Side-chain changes in a minibinder against a carboxymuconolactone decarboxylase-like protein

Target, a carboxymuconolactone decarboxylase-like domain-containing protein from Actinomycetes: MRSPEDVERGRARFAEIMSFPAPTSDVPFVRDGVVASVFGDLWTRDGLSDRDRRLISITCACQSAVPGAIEQHLRAALGSGDLSMAELQEFLLHFAYYAGWPRASQVHQILTALAAELGPETEAPA

Starting binder, 80 residues: MSQRQRVLRFILAHLASLLRQGLLPDPEKFVEEYIPIHIKDFKKYFKTKEEKEELARAARRVVREYKESGGSEEFFRKYR

The site on the target comprised helical residues around Arg11, Ala15, Gln72, Arg75, Gly79, Glu117 and Leu118, together with loop residues Ser19 to Pro21 and Gly119 to Glu121. The binder faced it with helices 1 and 2. All structures and binding changes described here were computational predictions, not experimental observations. Each step altered the best binder so far, called the parent, and was judged against it.

Step 1 was F10A+H14L+F30I. In helix 1, Phe10 had packed against target Arg75, Glu117 and Leu118, while His14 lay against target Ser19 and Arg75 and hydrogen-bonded to Gln72. In helix 2, Phe30 had covered target Phe20 and Pro21. Through these changes, predicted affinity fell sharply. No reliable binding mode emerged, perhaps because three rings and a hydrogen bond were removed at once.

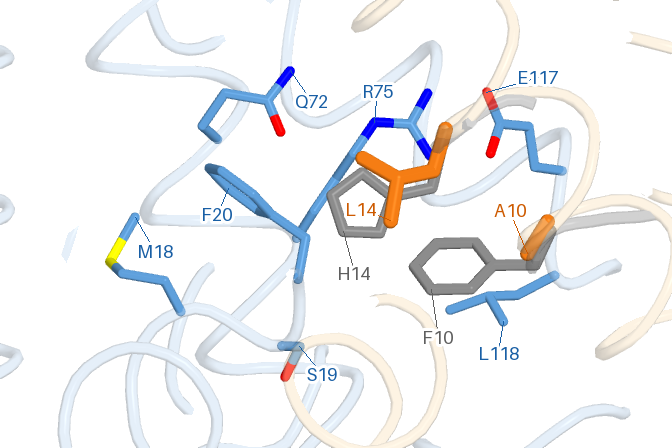
H14L and F10A, overlaid on the parent's pose near target Ser19, Gln72, Arg75 and Leu118, with old side chains gray, new ones orange and target residues blue. Each close-up shows one of several predicted models, with close polar atoms joined by dashes; the discussion ignores those that don't recur across predictions.

Step 2 was Q3R+D41N. Gln3, in helix 1, had hydrogen-bonded to the backbone of target Glu121, and Asp41, in helix 2, to target Ser19. All told, the variant was predicted to bind more strongly, and it became the parent. Asn41 kept the bond, while Arg3 only grazed the region around target Glu121 and Glu123. A more positive binder may have suited those acidic residues, but neither change was isolated.

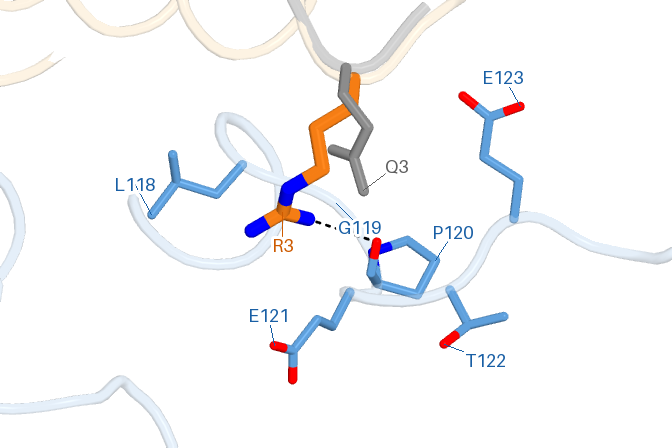
Q3R beside target Leu118, Gly119, Glu121 and Glu123.

Step 3 was F10L+F42M. Phe10 had spanned target Arg75, Glu117 and Leu118, and Phe42, in the loop after helix 2, had rested on target Gly79. In this variant, modelled recognition of the target was poorer. Met42 still reached Gly79, but Leu10 met only Leu118. Binder Ser17, Leu18 and Gln21 also let go of target Gln72, despite new hydrogen bonds elsewhere. Leucine probably lacked the breadth of the ring.

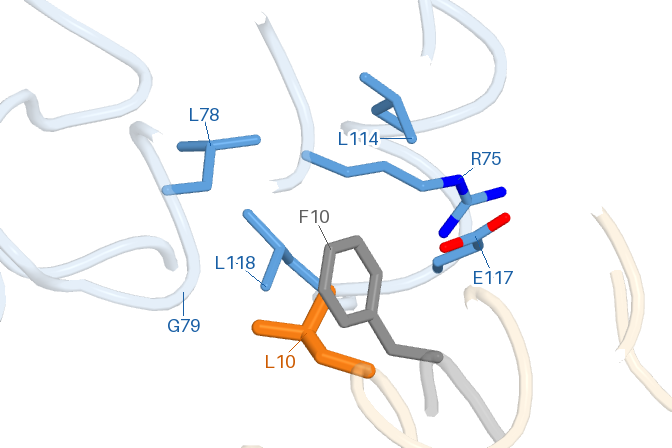
F10L near target Arg75, Glu117 and Leu118.

Step 4 was R6L+H14N+Y34F. Arg6, in helix 1, had leaned on target Leu118, His14 on Ser19, Gln72 and Arg75, and Tyr34, in helix 2, on Phe20 and Pro21. As a result of the changes, computed affinity decreased greatly. Leu6 and Phe34 made only glancing contact, and Asn14 retained just Arg75. The shorter side chains at 6 and 14 may have failed to reach across the interface.

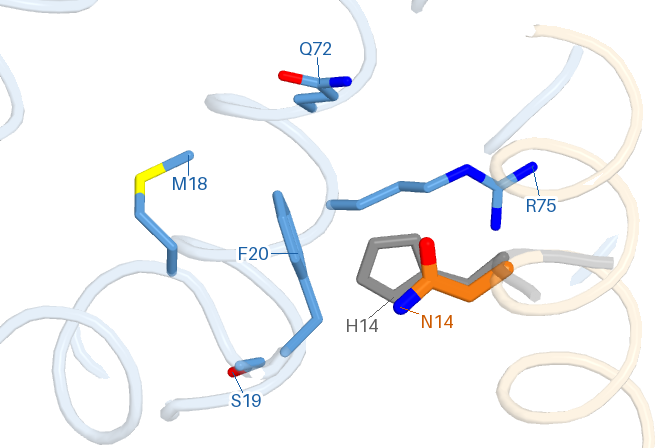
H14N near target Ser19, Gln72 and Arg75.

Step 5 was R9Q+H14R+N41Q. Arg9, in helix 1, had no persistent partner in this parent, His14 had bonded to target Gln72, and Asn41 to target Ser19. The predicted interaction was essentially undisturbed, and the parent was retained. Gln41 kept the Ser19 bond and reached Gly79. Arg14 bonded to target Gln72 and the Met18 backbone and packed against Phe20 and Arg75, suggesting that its flat, hydrogen-bonding tip could stand in for histidine.

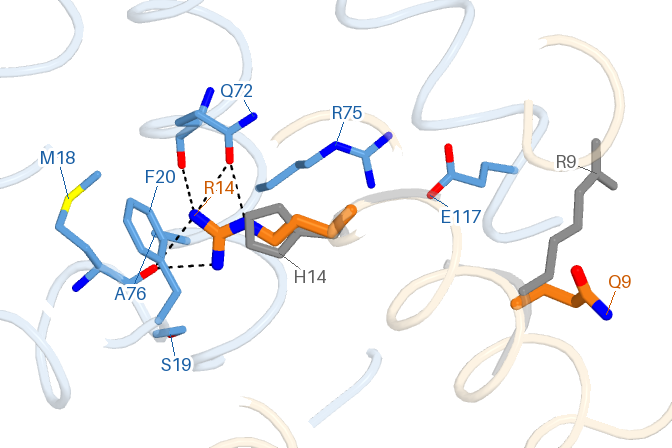
H14R and R9Q with target Met18, Phe20, Gln72, Arg75 and Glu117.

Step 6 was R6A+L18A. Arg6 had touched target Leu118, and Leu18, in helix 1, had packed against target Phe20 and Gln72. The pair made the binder bind much worse in the prediction. Both alanines scarcely reached the target, so lost packing at either position was a plausible cause.

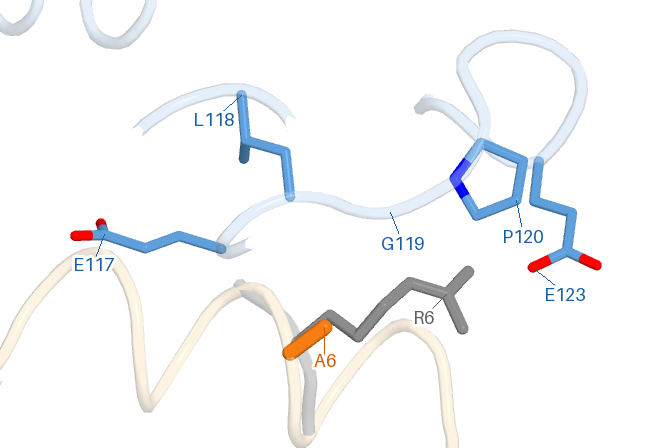
R6A near target Glu117, Leu118 and Gly119.

Step 7 was R3M+R6M+R80Y. Arg3 had brushed the target's Glu121 loop, Arg6 had contacted Leu118, and the C-terminal Arg80 had barely met Glu117. With these changes, predicted affinity dropped steeply. Met3 packed against target Glu121 and Thr122, Met6 against Gly119, and Tyr80 remained peripheral, while binder Leu18 lost target Gln72. Removing three positive charges beside an acidic stretch may have outweighed the new packing.

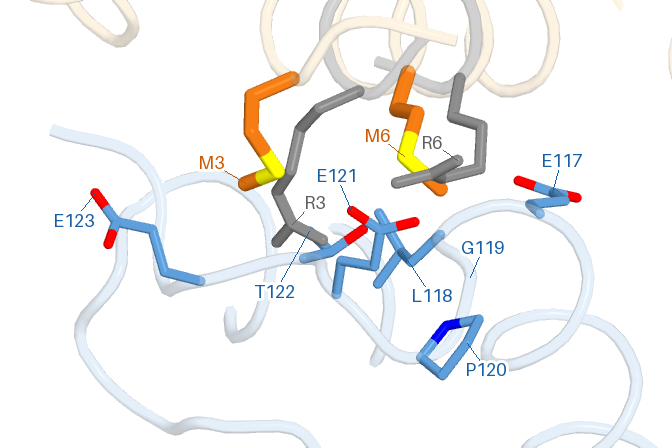
R6M and R3M along target Glu117 to Glu123.

Step 8 was L24A+Y34F+N41L. Leu24, in the loop after helix 1, had no lasting target contact. Tyr34 had covered target Phe20 and Pro21, and Asn41 had bonded to Ser19. Overall, the variant was expected to bind more strongly, and it became the parent. Ala24 stayed off the target, Phe34 packed on Pro21, and Leu41 exchanged the hydrogen bond for packing against Gly79 and Ser80. Binder Ser17 gained a bond to target Glu71. The glycine may have offered leucine a close-fitting surface, but the gain could not be assigned to one change.

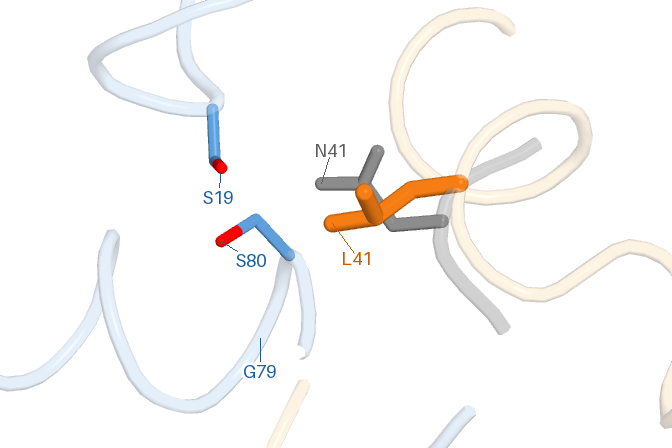
N41L with target Ser19, Gly79 and Ser80.

Step 9 was F10R+S17Y+Q21H, all in helix 1. Phe10 had lain against target Arg75, Glu117 and Leu118. Ser17 had bonded to target Glu71 and Gln72, and Gln21 had bonded to Glu71 while touching Gly68 and Gln72. Modelled recognition was far poorer, with no dependable pose. Arg10 may have been repelled by target Arg75, and tyrosine may have crowded the space occupied by serine.

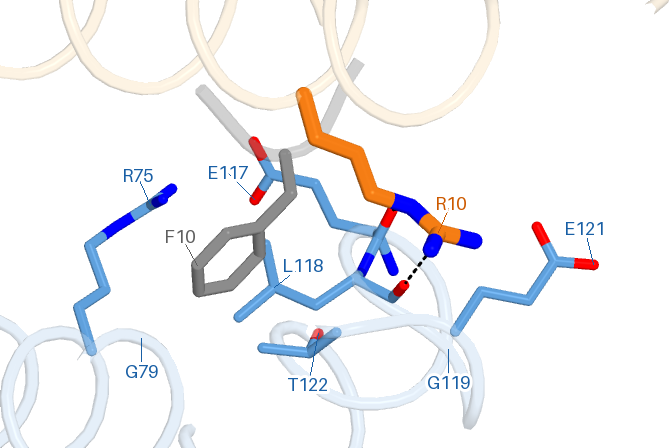
F10R near target Arg75, Glu117 and Leu118.

Step 10 was S2T+A13S+V62A. Ala13, in helix 1, had touched target Glu117, whereas Ser2 at the N-terminus and Val62 in helix 3 had no steady partners. Computed affinity held, and the changes were not kept. Ser13 hydrogen-bonded to target Arg75 and Glu117, but such bonds may merely have replaced bonds to water.

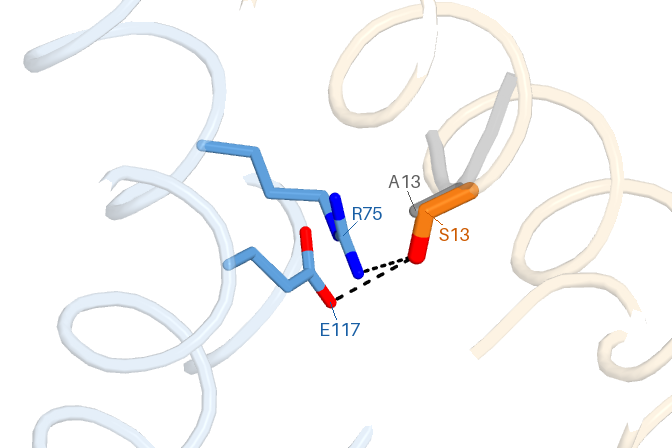
A13S with target Arg75 and Glu117.

Step 11 was F10K+E33D. Phe10 had occupied its patch on target Arg75, Glu117 and Leu118, and Glu33, in helix 2, had formed a salt bridge with target Arg11 and touched Pro21. Owing to these changes, the predicted interaction was severely undermined. Asp33 kept both contacts, and Lys10 bonded to the Glu117 backbone but lost Arg75. The pose shifted, and binder His14 and Ser17 lost their bonds to target Gln72, suggesting that the ring had helped to seat helix 1.

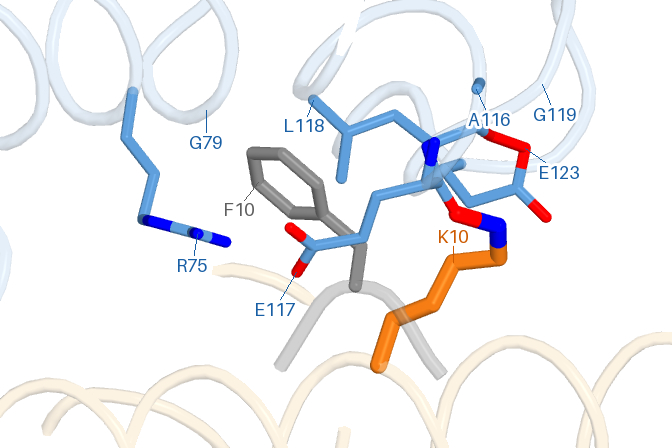
F10K near target Arg75, Glu117 and Leu118.

Step 12 was A13Q+L23S+F34E. Ala13 had met target Glu117, loop residue Leu23 had skimmed Phe20 and Gln72, and Phe34 had packed on Pro21. The combination made the binder bind far worse in the model, and no credible pose remained. Polar groups at 23 and 34 were probably ill suited to the nonpolar Phe20 and Pro21 surface, although Gln13 could also have contributed.

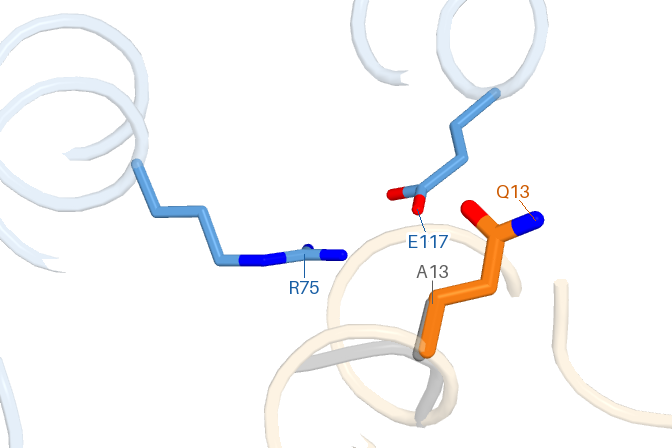
A13Q, overlaid on the parent's pose, near target Arg75 and Glu117.

Step 13 was F10M+L41F. Phe10 had bridged target Arg75, Glu117 and Leu118, and Leu41 had rested against Gly79 and Ser80. Through this pair, predicted affinity fell substantially. Phe41 added target Ser19 to its contacts, but Met10 retained only Leu118. The resemblance to Leu10 pointed to the missing ring, without clearing Phe41.

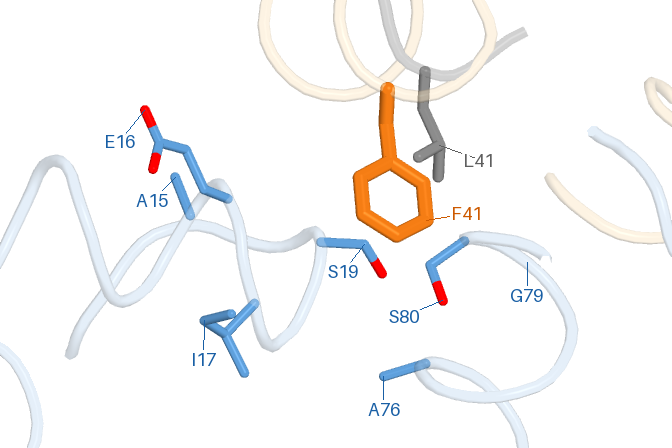
L41F with target Ser19, Gly79 and Ser80.

Step 14 was R3K+A13S+L41N. In this parent Arg3 had formed a salt bridge with target Glu121, Ala13 had touched Glu117, and Leu41 had covered Gly79 and Ser80. All told, the variant was predicted to bind no differently, and the parent stayed. Lys3 had no stable partner, Ser13 made little contact, and Asn41 restored the bond to target Ser19. That bond may have compensated for the lost packing.

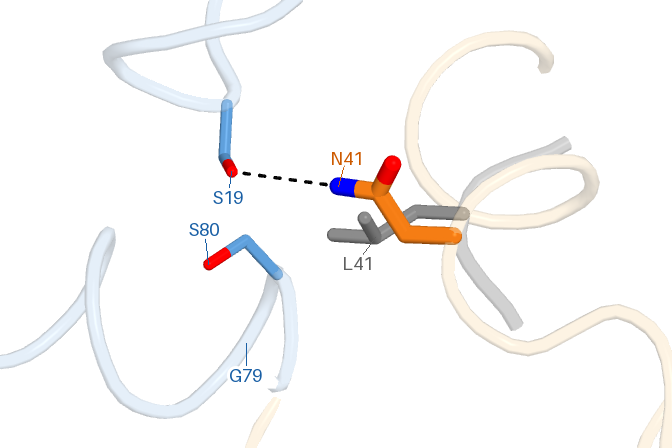
L41N near target Ser19, Gly79 and Ser80.

Step 15 was R3Q+L41N, again replacing the residues that had engaged target Glu121 and the Gly79 and Ser80 surface. Modelled recognition was intact, and the parent was unchanged. Gln3 bonded to the Glu121 backbone, and Asn41 bonded to target Ser19 and touched Gly79 and Pro125. Neither Arg3 nor Leu41 therefore appeared essential, which left L24A or Y34F as possible sources of the gain in step 8.

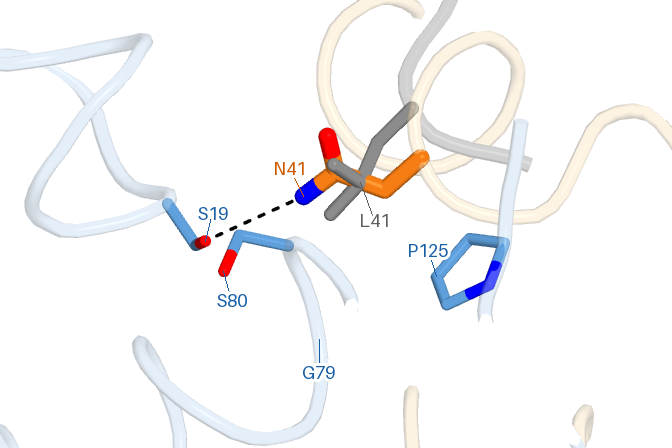
L41N with target Ser19, Gly79, Ser80 and Pro125.

Step 16 was L18M+L41F. Leu18 had packed against target Phe20 and Gln72, and Leu41 against Gly79 and Ser80. As a result of the changes, expected affinity decreased markedly. Met18 of the binder kept only Phe20, and Phe41 spread onto target Glu16, Ser19 and Ala76. Binder His14, Ser17 and Gln21 lost contact with target Ser19, Gln72 and Gly68, respectively. Either the bulky ring or the flexible methionine may have unsettled helix 1.

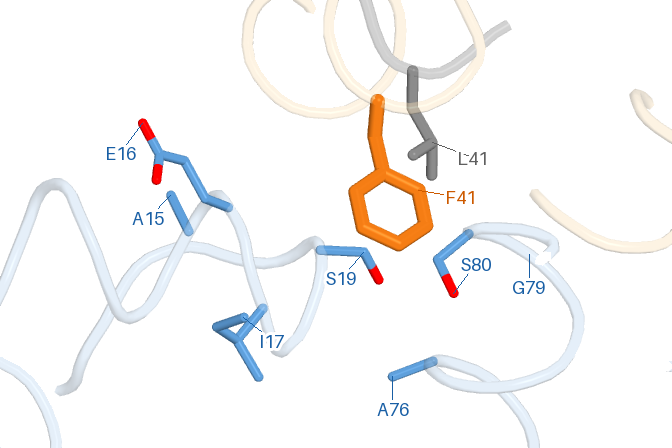
L41F among target Glu16, Ser19, Ala76, Gly79 and Ser80.

Step 17 was S17N+F34K. Ser17 had bonded to target Glu71 and Gln72, and Phe34 had lain on Pro21. Due to these changes, the computed interaction was heavily undermined, leaving no trustworthy pose. As with glutamate, a charge at 34 probably suited the nonpolar surface poorly, and asparagine may have been too large at 17.

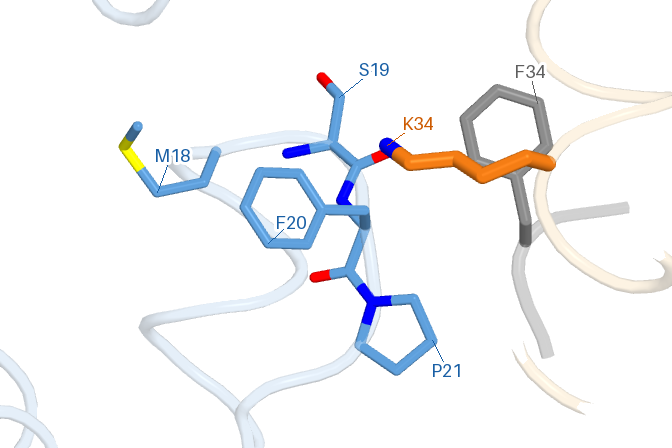
F34K near target Phe20 and Pro21.

Step 18 was H14K+Q21K+F34Y. His14 had engaged target Ser19, Gln72 and Arg75, Gln21 had engaged Gly68, Glu71 and Gln72, and Phe34 had touched Pro21. These changes made the binder bind worse in the prediction. Tyr34 regained target Phe20, and Lys14 bonded to the Met18 and Ser19 backbone, but Lys21 kept only Gly68. Neither lysine held Gln72, which plausibly contributed to the loss.

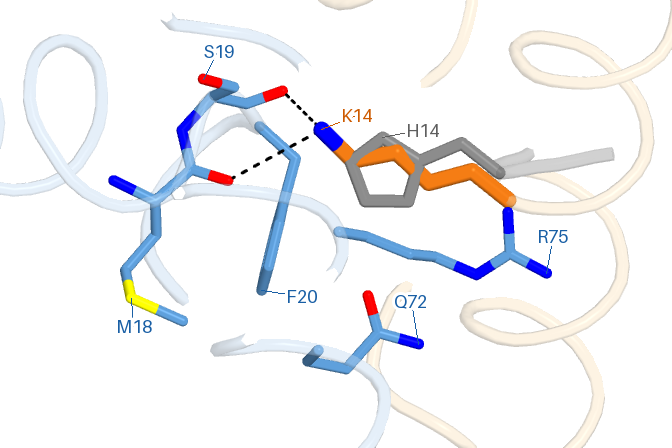
H14K with target Met18, Ser19, Gln72 and Arg75.

The best design was that of step 8, carrying Q3R+L24A+Y34F+D41L relative to the start. It was predicted to bind far better than the starting binder, with a confidently modelled interface.

Final binder: MSRRQRVLRFILAHLASLLRQGLAPDPEKFVEEFIPIHIKLFKKYFKTKEEKEELARAARRVVREYKESGGSEEFFRKYR

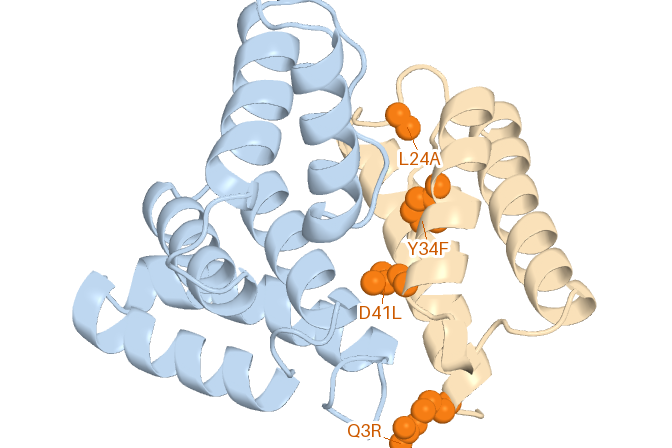
The final complex, with the target pale blue, the binder pale orange and side chains that differ from the start as orange spheres.

Because changes came in groups, preferences at single positions remained inferences. In binder helix 1, the predictions favored phenylalanine at 10 against target Arg75, Glu117 and Leu118, and histidine or arginine at 14, bonded to Gln72. They also favored arginine at 6, a small residue at 13, and Ser17, Leu18 and Gln21 around target Glu71 and Gln72. In helix 2, they favored aromatic residues at 30 and 34 over target Phe20 and Pro21, alongside the Glu33 salt bridge to target Arg11 and the untested Ile37 and His38 near target Ser19. Position 3 accepted arginine, lysine or glutamine, and position 41 leucine, asparagine or glutamine. The predictions argued against losing the ring at 10, replacing Arg6 with a nonpolar residue, enlarging Ser17, exchanging Leu18, placing a charge at 34 and, less certainly, putting phenylalanine at 41.